# Mutational analysis of a nanobody against a DUF2442 protein

The target was a DUF2442 domain-containing protein from the Terrabacteria group, possibly a single domain of it. The site spanned strands, helices and loops, mixing acidic side chains with aromatic and small residues.

Target sequence: MSSSIVHHPNSPPKATSARVSDEHLVVVLADGRELTVPLAWFDWLASAAPAQRVDLEIVEGGHGIWWPSLDDGLSVAGLMGVSEGD

Starting nanobody (VHH): QVQLQESGGGLVQAGGSLTLSCAVSGLKSSFPILGWFRQAPGKEREFVAAIDRIGGNTYYTDSVKGRFTISRDNAKNTVFLQMNSLKPEDTAVYYCAAGRAFDPDLTSLEERYDYWGQGTQVTVSS

The predicted pose of the binder on its target:
Amino acid sequence: MSSSIVHHPNSPPKATSARVSDEHLVVVLADGRELTVPLAWFDWLASAAPAQRVDLEIVEGGHGIWWPSLDDGLSVAGLMGVSEGD
Amino acid sequence: QVQLQESGGGLVQAGGSLTLSCAVSGLKSSFPILGWFRQAPGKEREFVAAIDRIGGNTYYTDSVKGRFTISRDNAKNTVFLQMNSLKPEDTAVYYCAAGRAFDPDLTSLEERYDYWGQGTQVTVSS
């Protein structure tokens, strides 16, 4: 069966890395895209100290981003749902 | 001390509606997923619905799609399950839970939920 003309992802893209600036979270995806979202969307992250915001890890094989010092995290699928334009 | 307390259960006629609430307290860390499970007599507890904190994506088991709606009130740390068009097979104890499942495919796995409420009984008469 050819599926080359219809691409329906069965699972969300996986993150390979992420970084935090003063105003944005940038997530690098395995498919080559970068997802940029405002920190202001996440009060717990935006109000955290800068050192805590940058202390993050990619978890669950790329499906999550975890901030150990904040005991909180974000799902990549959730981020795609908020920022997905179509 | 994390506590989840369900309310809003009761007896309702088939075709009726109920709204369940889950008050969340003591949860200093946010959990990315909040969900509802239910357990009918003699059956294993099963996933009903979940909502992720970011984006507000919702997830439903097939038998409730179009009838149940999960939602949150961020100001009150409360999760809701609006149940419409209720059927006798929806009769169960409903549990609220908080979990750490980032993969959408894992949001239905009760092993990913660390904190659970005591349950609220929903009984749907024919």
């Amino acid at each position: 069966m050819s599926s080359s003309i219809v691409h329906h992802p069965n699972s969300p893209p996986k993150a390979t890395s992420a970084r935090v600036s003063d105003e944005h979270l940038v997530v690098v995806l395995a498919d080559g895209r970068e997802l940029t979202v405002p920190l202001a969307w996440f009060d717990w992250l935006a109000s955290a100290a800068p050192a805590q915001r940058v202390d993050l890890e990619i978890v669950e094989g790329g499906h999550g981003i975890w901030w150990p010092s904040l005991d909180d995290g974000l799902s990549v699928a959730g981020l795609m749902g908020v920022s997905e334009g179509d | 001390q994390v506590q989840l307390q369900e309310s809003g259960g009761g007896l309702v006629q088939a075709g009726g509606s109920l709204t369940l609430s889950c008050a969340v307290s003591g949860l200093k860390s946010s959990f990315p997923i909040l969900g509802w499970f239910r357990q009918a007599p003699g059956k294993e507890r099963e996933f009903v619905a979940a909502i992720d904190r970011i984006g507000g994506n919702t997830y439903y088991t097939d038998s409730v799609k179009g009838r149940f709606t999960i939602s949150r009130d961020n100001a009150k740390n409360t999760v809701f399950l609006q149940m419409n068009s209720l059927k006798p097979e929806d009769t169960a104890v409903y549990y609220c839970a908080a979990g750490r499942a980032f993969d959408p495919d894992l949001t239905s796995l009760e092993e990913r939920y660390d904190y659970w409420g005591q349950g609220t009984q929903v009984t749907v008469s024919s």

Every structure and effect on binding described here was computed, not measured. Each mutant was made from and compared with the template, the best design up to that point. Numbering is sequential along each chain and follows no antibody scheme.

## R100M and P104N

The CDR3 double mutant R100M/P104N scored far below the starting template. Binder R100 had rested against target W66 and formed a salt bridge with D71, while binder P104 only grazed target H63 and A77. The mutant could not be placed reliably. Methionine cannot form that bridge, but its effect was not separated from that of losing the rigid proline.

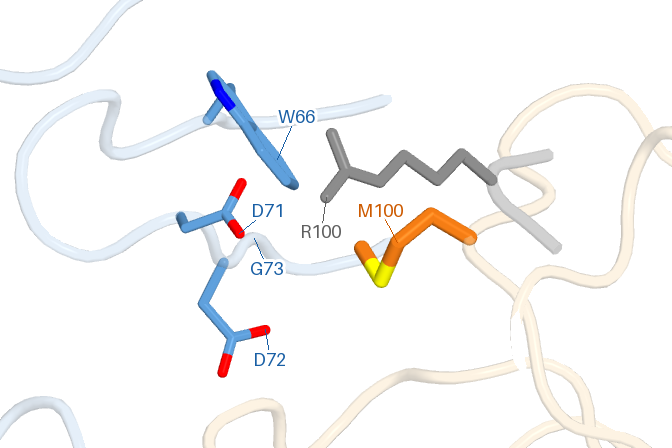
R100M is shown with the old side chain in gray, the new one in orange, and target W66, D71, D72 and G73 in blue. Here and below, any dashes link polar atoms that lie close in one sampled model; some don't hold up in repeat predictions, and the text doesn't count them.

## P104K and L106I

Together, P104K and L106I were predicted to diminish binding greatly. Both CDR3 residues had been peripheral, P104 near target H63 and A77 and L106 near target E60, yet no dependable complex emerged. Proline restricts the backbone, so its removal may have loosened the loop, although L106I could also have contributed.

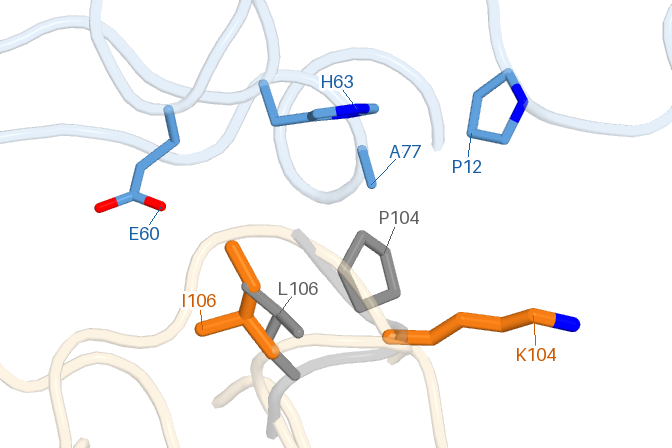
P104K and L106I are shown with target P12, E60, H63 and A77.

## S30Y

S30Y in CDR1 was computed to be highly unfavorable. The serine had lain against target D72 and hydrogen-bonded to it, whereas the mutant's binding mode was uncertain. A tyrosine ring was probably too large for this close polar contact.

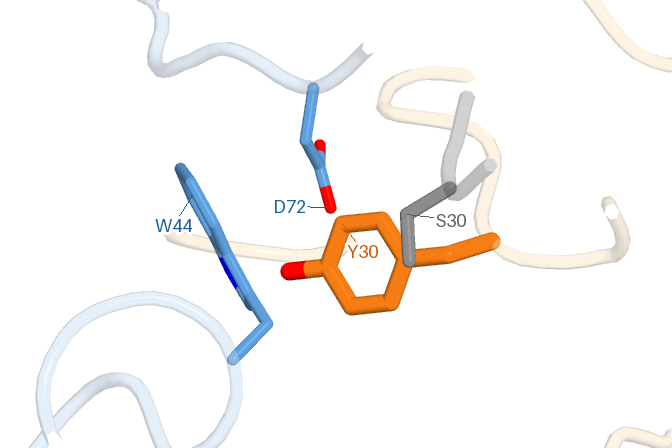
S30Y is overlaid on the template's pose beside target W44 and D72.

## I54V

I54V in CDR2 scored level with the template and was not kept. Isoleucine had contacted target F42, L74, G78 and L79. The shorter valine retained F42 and G78 and exchanged the leucines for V82, while binder D52 gained hydrogen bonds to target S75 and the G78 backbone. These gains and losses may have cancelled.

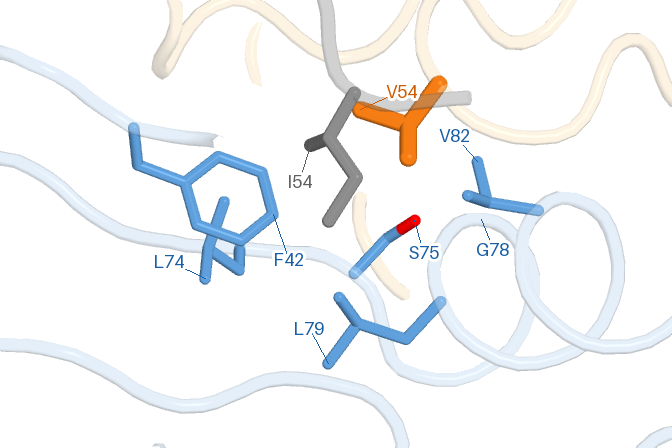
I54V is shown among target F42, L74, S75, G78, L79 and V82.

## D103K

The CDR3 mutant D103K underperformed in silico. The aspartate had leaned on target H63, with its backbone hydrogen-bonded to target E60. Lysine might seem suited to a nearby glutamate, but that bond had not involved the binder's side chain. With no reliable mutant structure, the cause remained unclear.

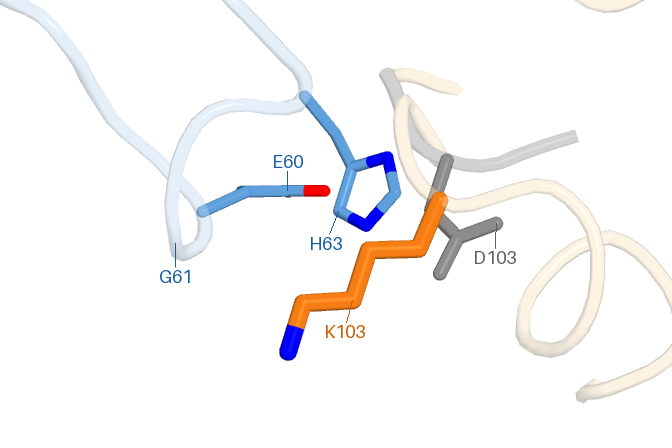
D103K is shown near target E60, G61 and H63.

## D52N and N57L

Combining D52N and N57L in CDR2 was computed to be neutral, and the template stood. Binder residue 52 only skirted target S75 and G78 in either form. At 57, a hydrogen bond to the target A77 backbone gave way to nonpolar contact with the same residue, possibly an even trade.

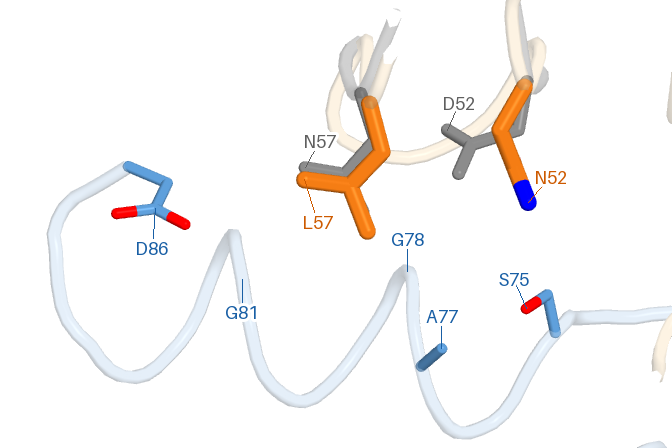
D52N and N57L are shown with target S75, A77, G78, G81 and D86.

## R53K and D103K

The R53K/D103K mutant scored below the template. R53 in CDR2 had made no lasting target contact, and the mutant's placement was unreliable. The result resembled D103K alone, suggesting that the conservative change at 53 did not offset losing the aspartate beside target H63.

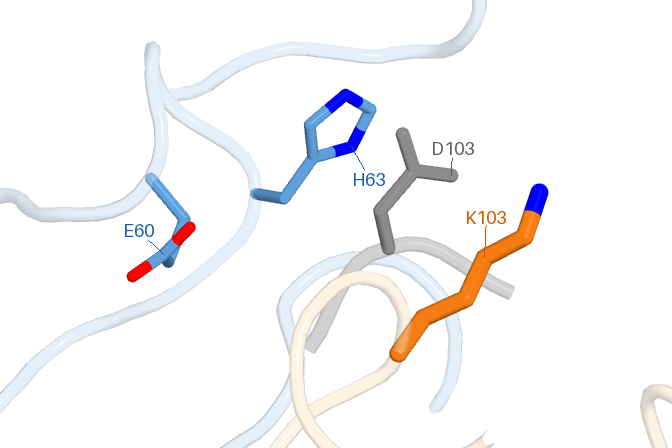
D103K is shown beside target E60 and H63.

## R112G

R112G in CDR3 was predicted to diminish binding sharply. The arginine had formed a salt bridge with target E60, and no convincing complex was found without it. Glycine removes the charge and frees the backbone, either of which could have unsettled the loop.

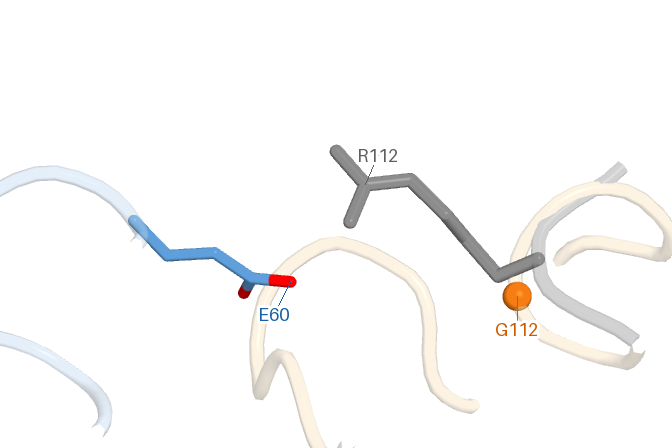
R112G is overlaid on the template's pose next to target E60.

## I33A and D52Y

The I33A/D52Y mutant outperformed the template in silico and replaced it. Where binder D52 had hardly reached target S75 and G78, tyrosine lay against A77 and G78, small residues that can leave room for a ring. Residue 33 in CDR1 had no persistent target contact before or after, and neither mutation was tested alone.

The nanobody also shifted. Its K28 gained a hydrogen bond to the target D71 backbone and contact with D72, and its S29 hydrogen-bonded to target W44. In exchange, binder R100 lost its bridge to D71, and binder I54 and F102 parted from target G78 and V59, respectively. The benefit may have come partly from this closer engagement of CDR1.

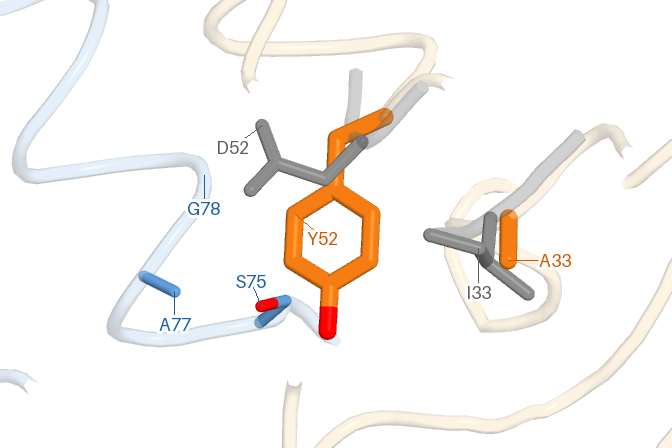
D52Y and I33A are shown with target S75, A77 and G78, the old binder overlaid on the new pose.

## F31V

F31V in CDR1 scored far below the new template. Neither side chain engaged the target steadily, and the mutant even gained contacts, from binder I54 to target G78 and from binder F102 to target V59 and E60. The contacts therefore did not explain the result; phenylalanine may have supported the loop internally.

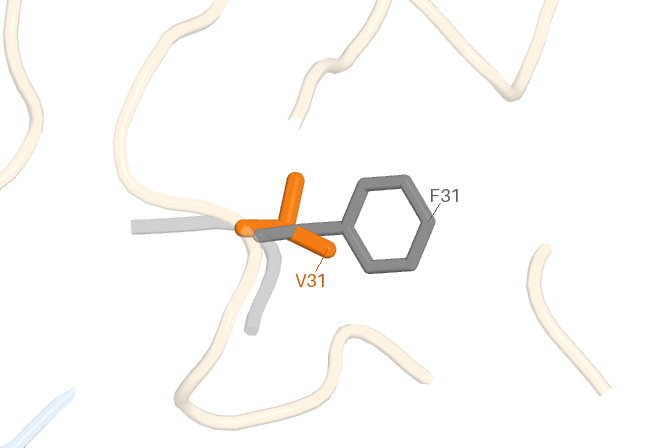
F31V is shown with no target residue close enough to draw.

## G55L and S108N

Pairing G55L in CDR2 with S108N in CDR3 was computed to be strongly unfavorable. G55 had sat at the edge of target G78, G81, V82 and D86, while S108 had no regular partner. The mutant lacked a trustworthy pose. Leucine may have crowded the surface or strained CDR2, though its effect was not isolated.

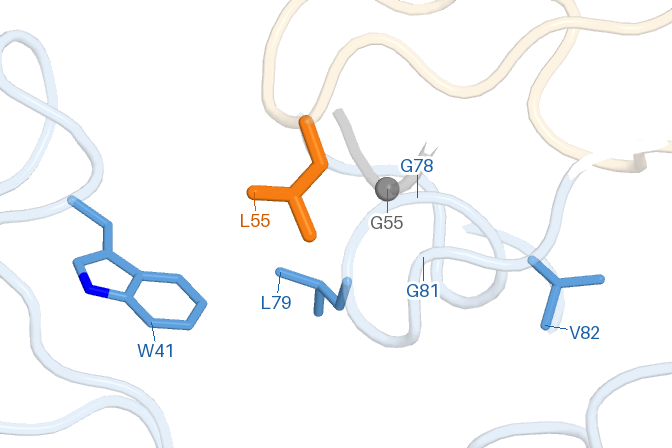
G55L is shown near target W41, G78, L79, G81 and V82.

## S30K

S30K underperformed by a wide margin in silico. In this template, the serine nestled against target W66, D72 and G73, hydrogen-bonding to D72 through side chain and backbone and pairing its backbone with that of G73. Lysine kept only the backbone bond to D72. The nanobody moved, and its K28 lost its hold on target D71 and D72, although its I54 reached target G78 and V82. Fit apparently mattered more here than complementary charge.

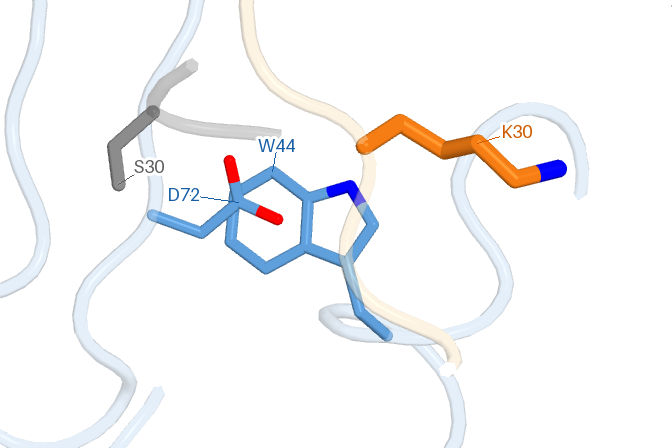
S30K is shown with target W44 and D72, the old binder overlaid on the new pose.

## P104N and L109E

A large loss of binding was predicted for P104N with L109E in CDR3. The proline had been seated against target P12 and A77, whereas L109 had no stable contact. The mutant could not be positioned with confidence. This again suggested a role for proline, though it was never replaced alone.

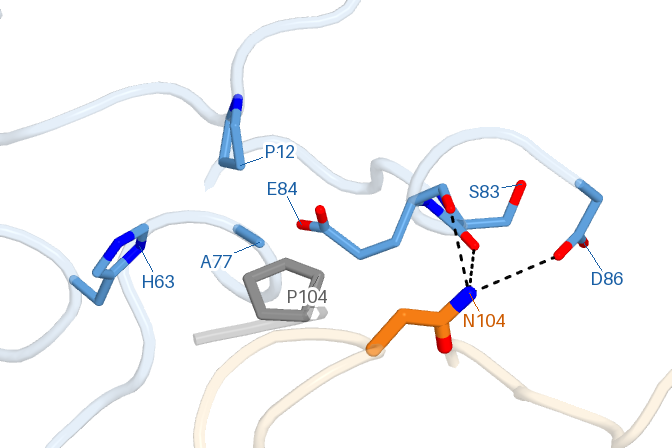
P104N is shown with target P12, H63, A77, S83, E84 and D86.

## S108Y and L109W

S108Y with L109W scored far below the template. Neither original residue had consistently touched the target, nor did the new tyrosine. The tryptophan reached target M1, and binder F102 regained target V59. These additions did not account for the decline; the bulky rings may have disturbed CDR3.

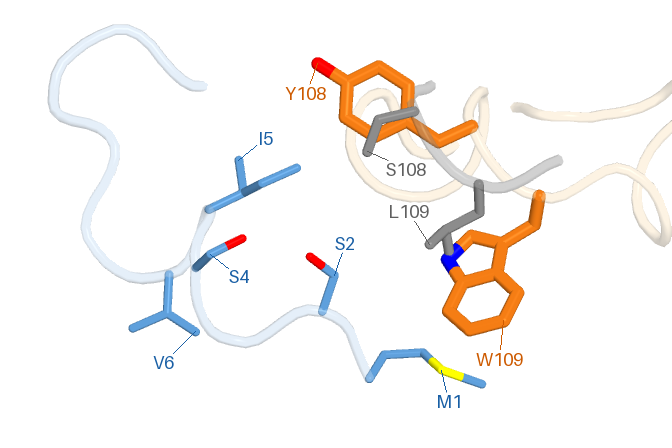
S108Y and L109W are shown with target M1, S2, S4, I5 and V6.

## S30T and S108T

The S30T/S108T mutant was computed to be very unfavorable, and its placement was uncertain. Threonine keeps serine's hydroxyl but adds a methyl branch, which may not have fitted at binder position 30 against target W66, D72 and G73. That reading agreed with S30Y and S30K, but an effect of S108T could not be excluded.

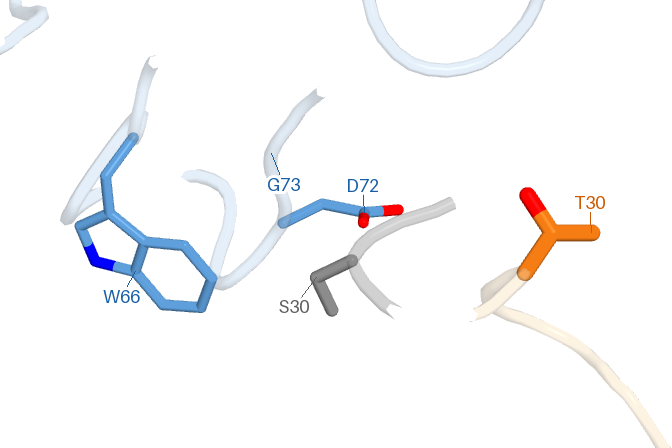
S30T is overlaid on the template's pose beside target W66, D72 and G73.

## P32N

P32N in CDR1 was predicted to boost binding greatly and was carried forward. Both proline and asparagine rested against target S75. Binder F102 recovered contact with target V59, but it had also done so in unfavorable mutants, so the contacts explained little. Removing proline's constraint may have let CDR1 settle more comfortably.

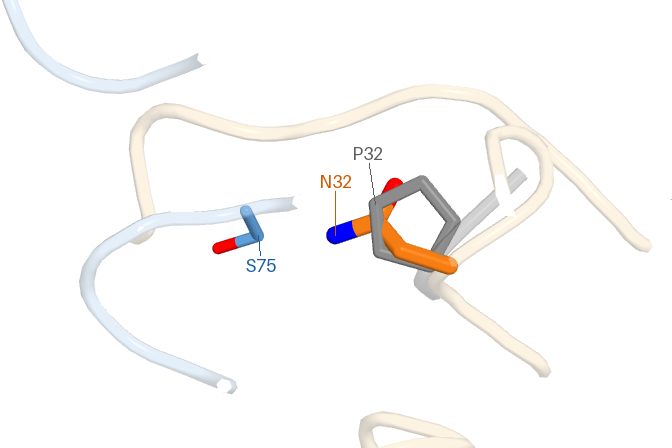
P32N is shown against target S75.

## N57L

N57L alone left predicted binding essentially unchanged and was not adopted. The CDR2 asparagine had only brushed target A77, G78 and G81, and leucine made firmer contact with A77. As in the earlier pairing with D52N, this position appeared to accept either residue.

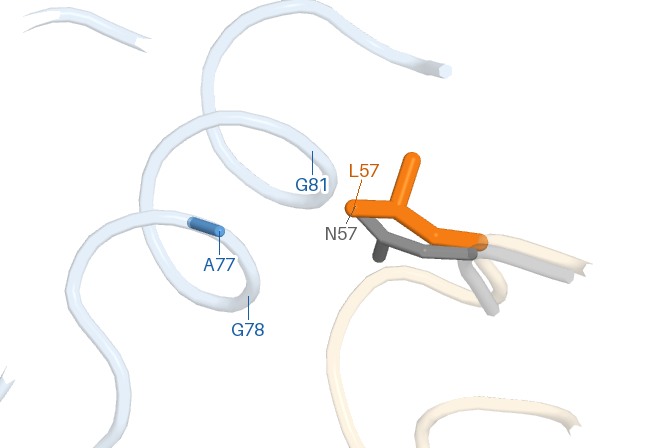
N57L is shown with target A77, G78 and G81.

## The final design and the target's preferences

The best design carried P32N, I33A and D52Y. It scored far above the starting nanobody, and its interface was predicted with confidence.

Final sequence: QVQLQESGGGLVQAGGSLTLSCAVSGLKSSFNALGWFRQAPGKEREFVAAIYRIGGNTYYTDSVKGRFTISRDNAKNTVFLQMNSLKPEDTAVYYCAAGRAFDPDLTSLEERYDYWGQGTQVTVSS

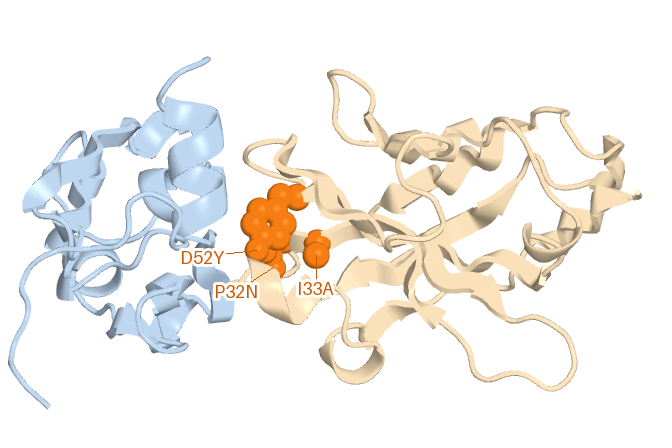
The final complex is shown with the target in pale blue, the binder in pale orange and the side chains that differ from the start as orange spheres.

The predictions favored a polar CDR1, with K28 bridging to target D71, S29 bonding to target W44, and a small serine at 30 fitted against target W66, D72 and G73. They preferred asparagine to proline at 32, and phenylalanine to valine at 31. In CDR2, they favored tyrosine at 52 over target A77 and G78, together with alanine at 33 in CDR1. Either isoleucine or valine at 54 served against target F42.

In CDR3, the aromatic F102, never mutated, spread across target V59, E60, H63, G64, W66 and G73 to S75. The models favored keeping aspartate at 103 by target H63, arginine at 112 opposite target E60, and probably proline at 104 against target P12 and A77. They argued against larger residues at 30, lysine at 103 and glycine at 112 and, from paired mutations only, against added bulk at 55, 108 and 109.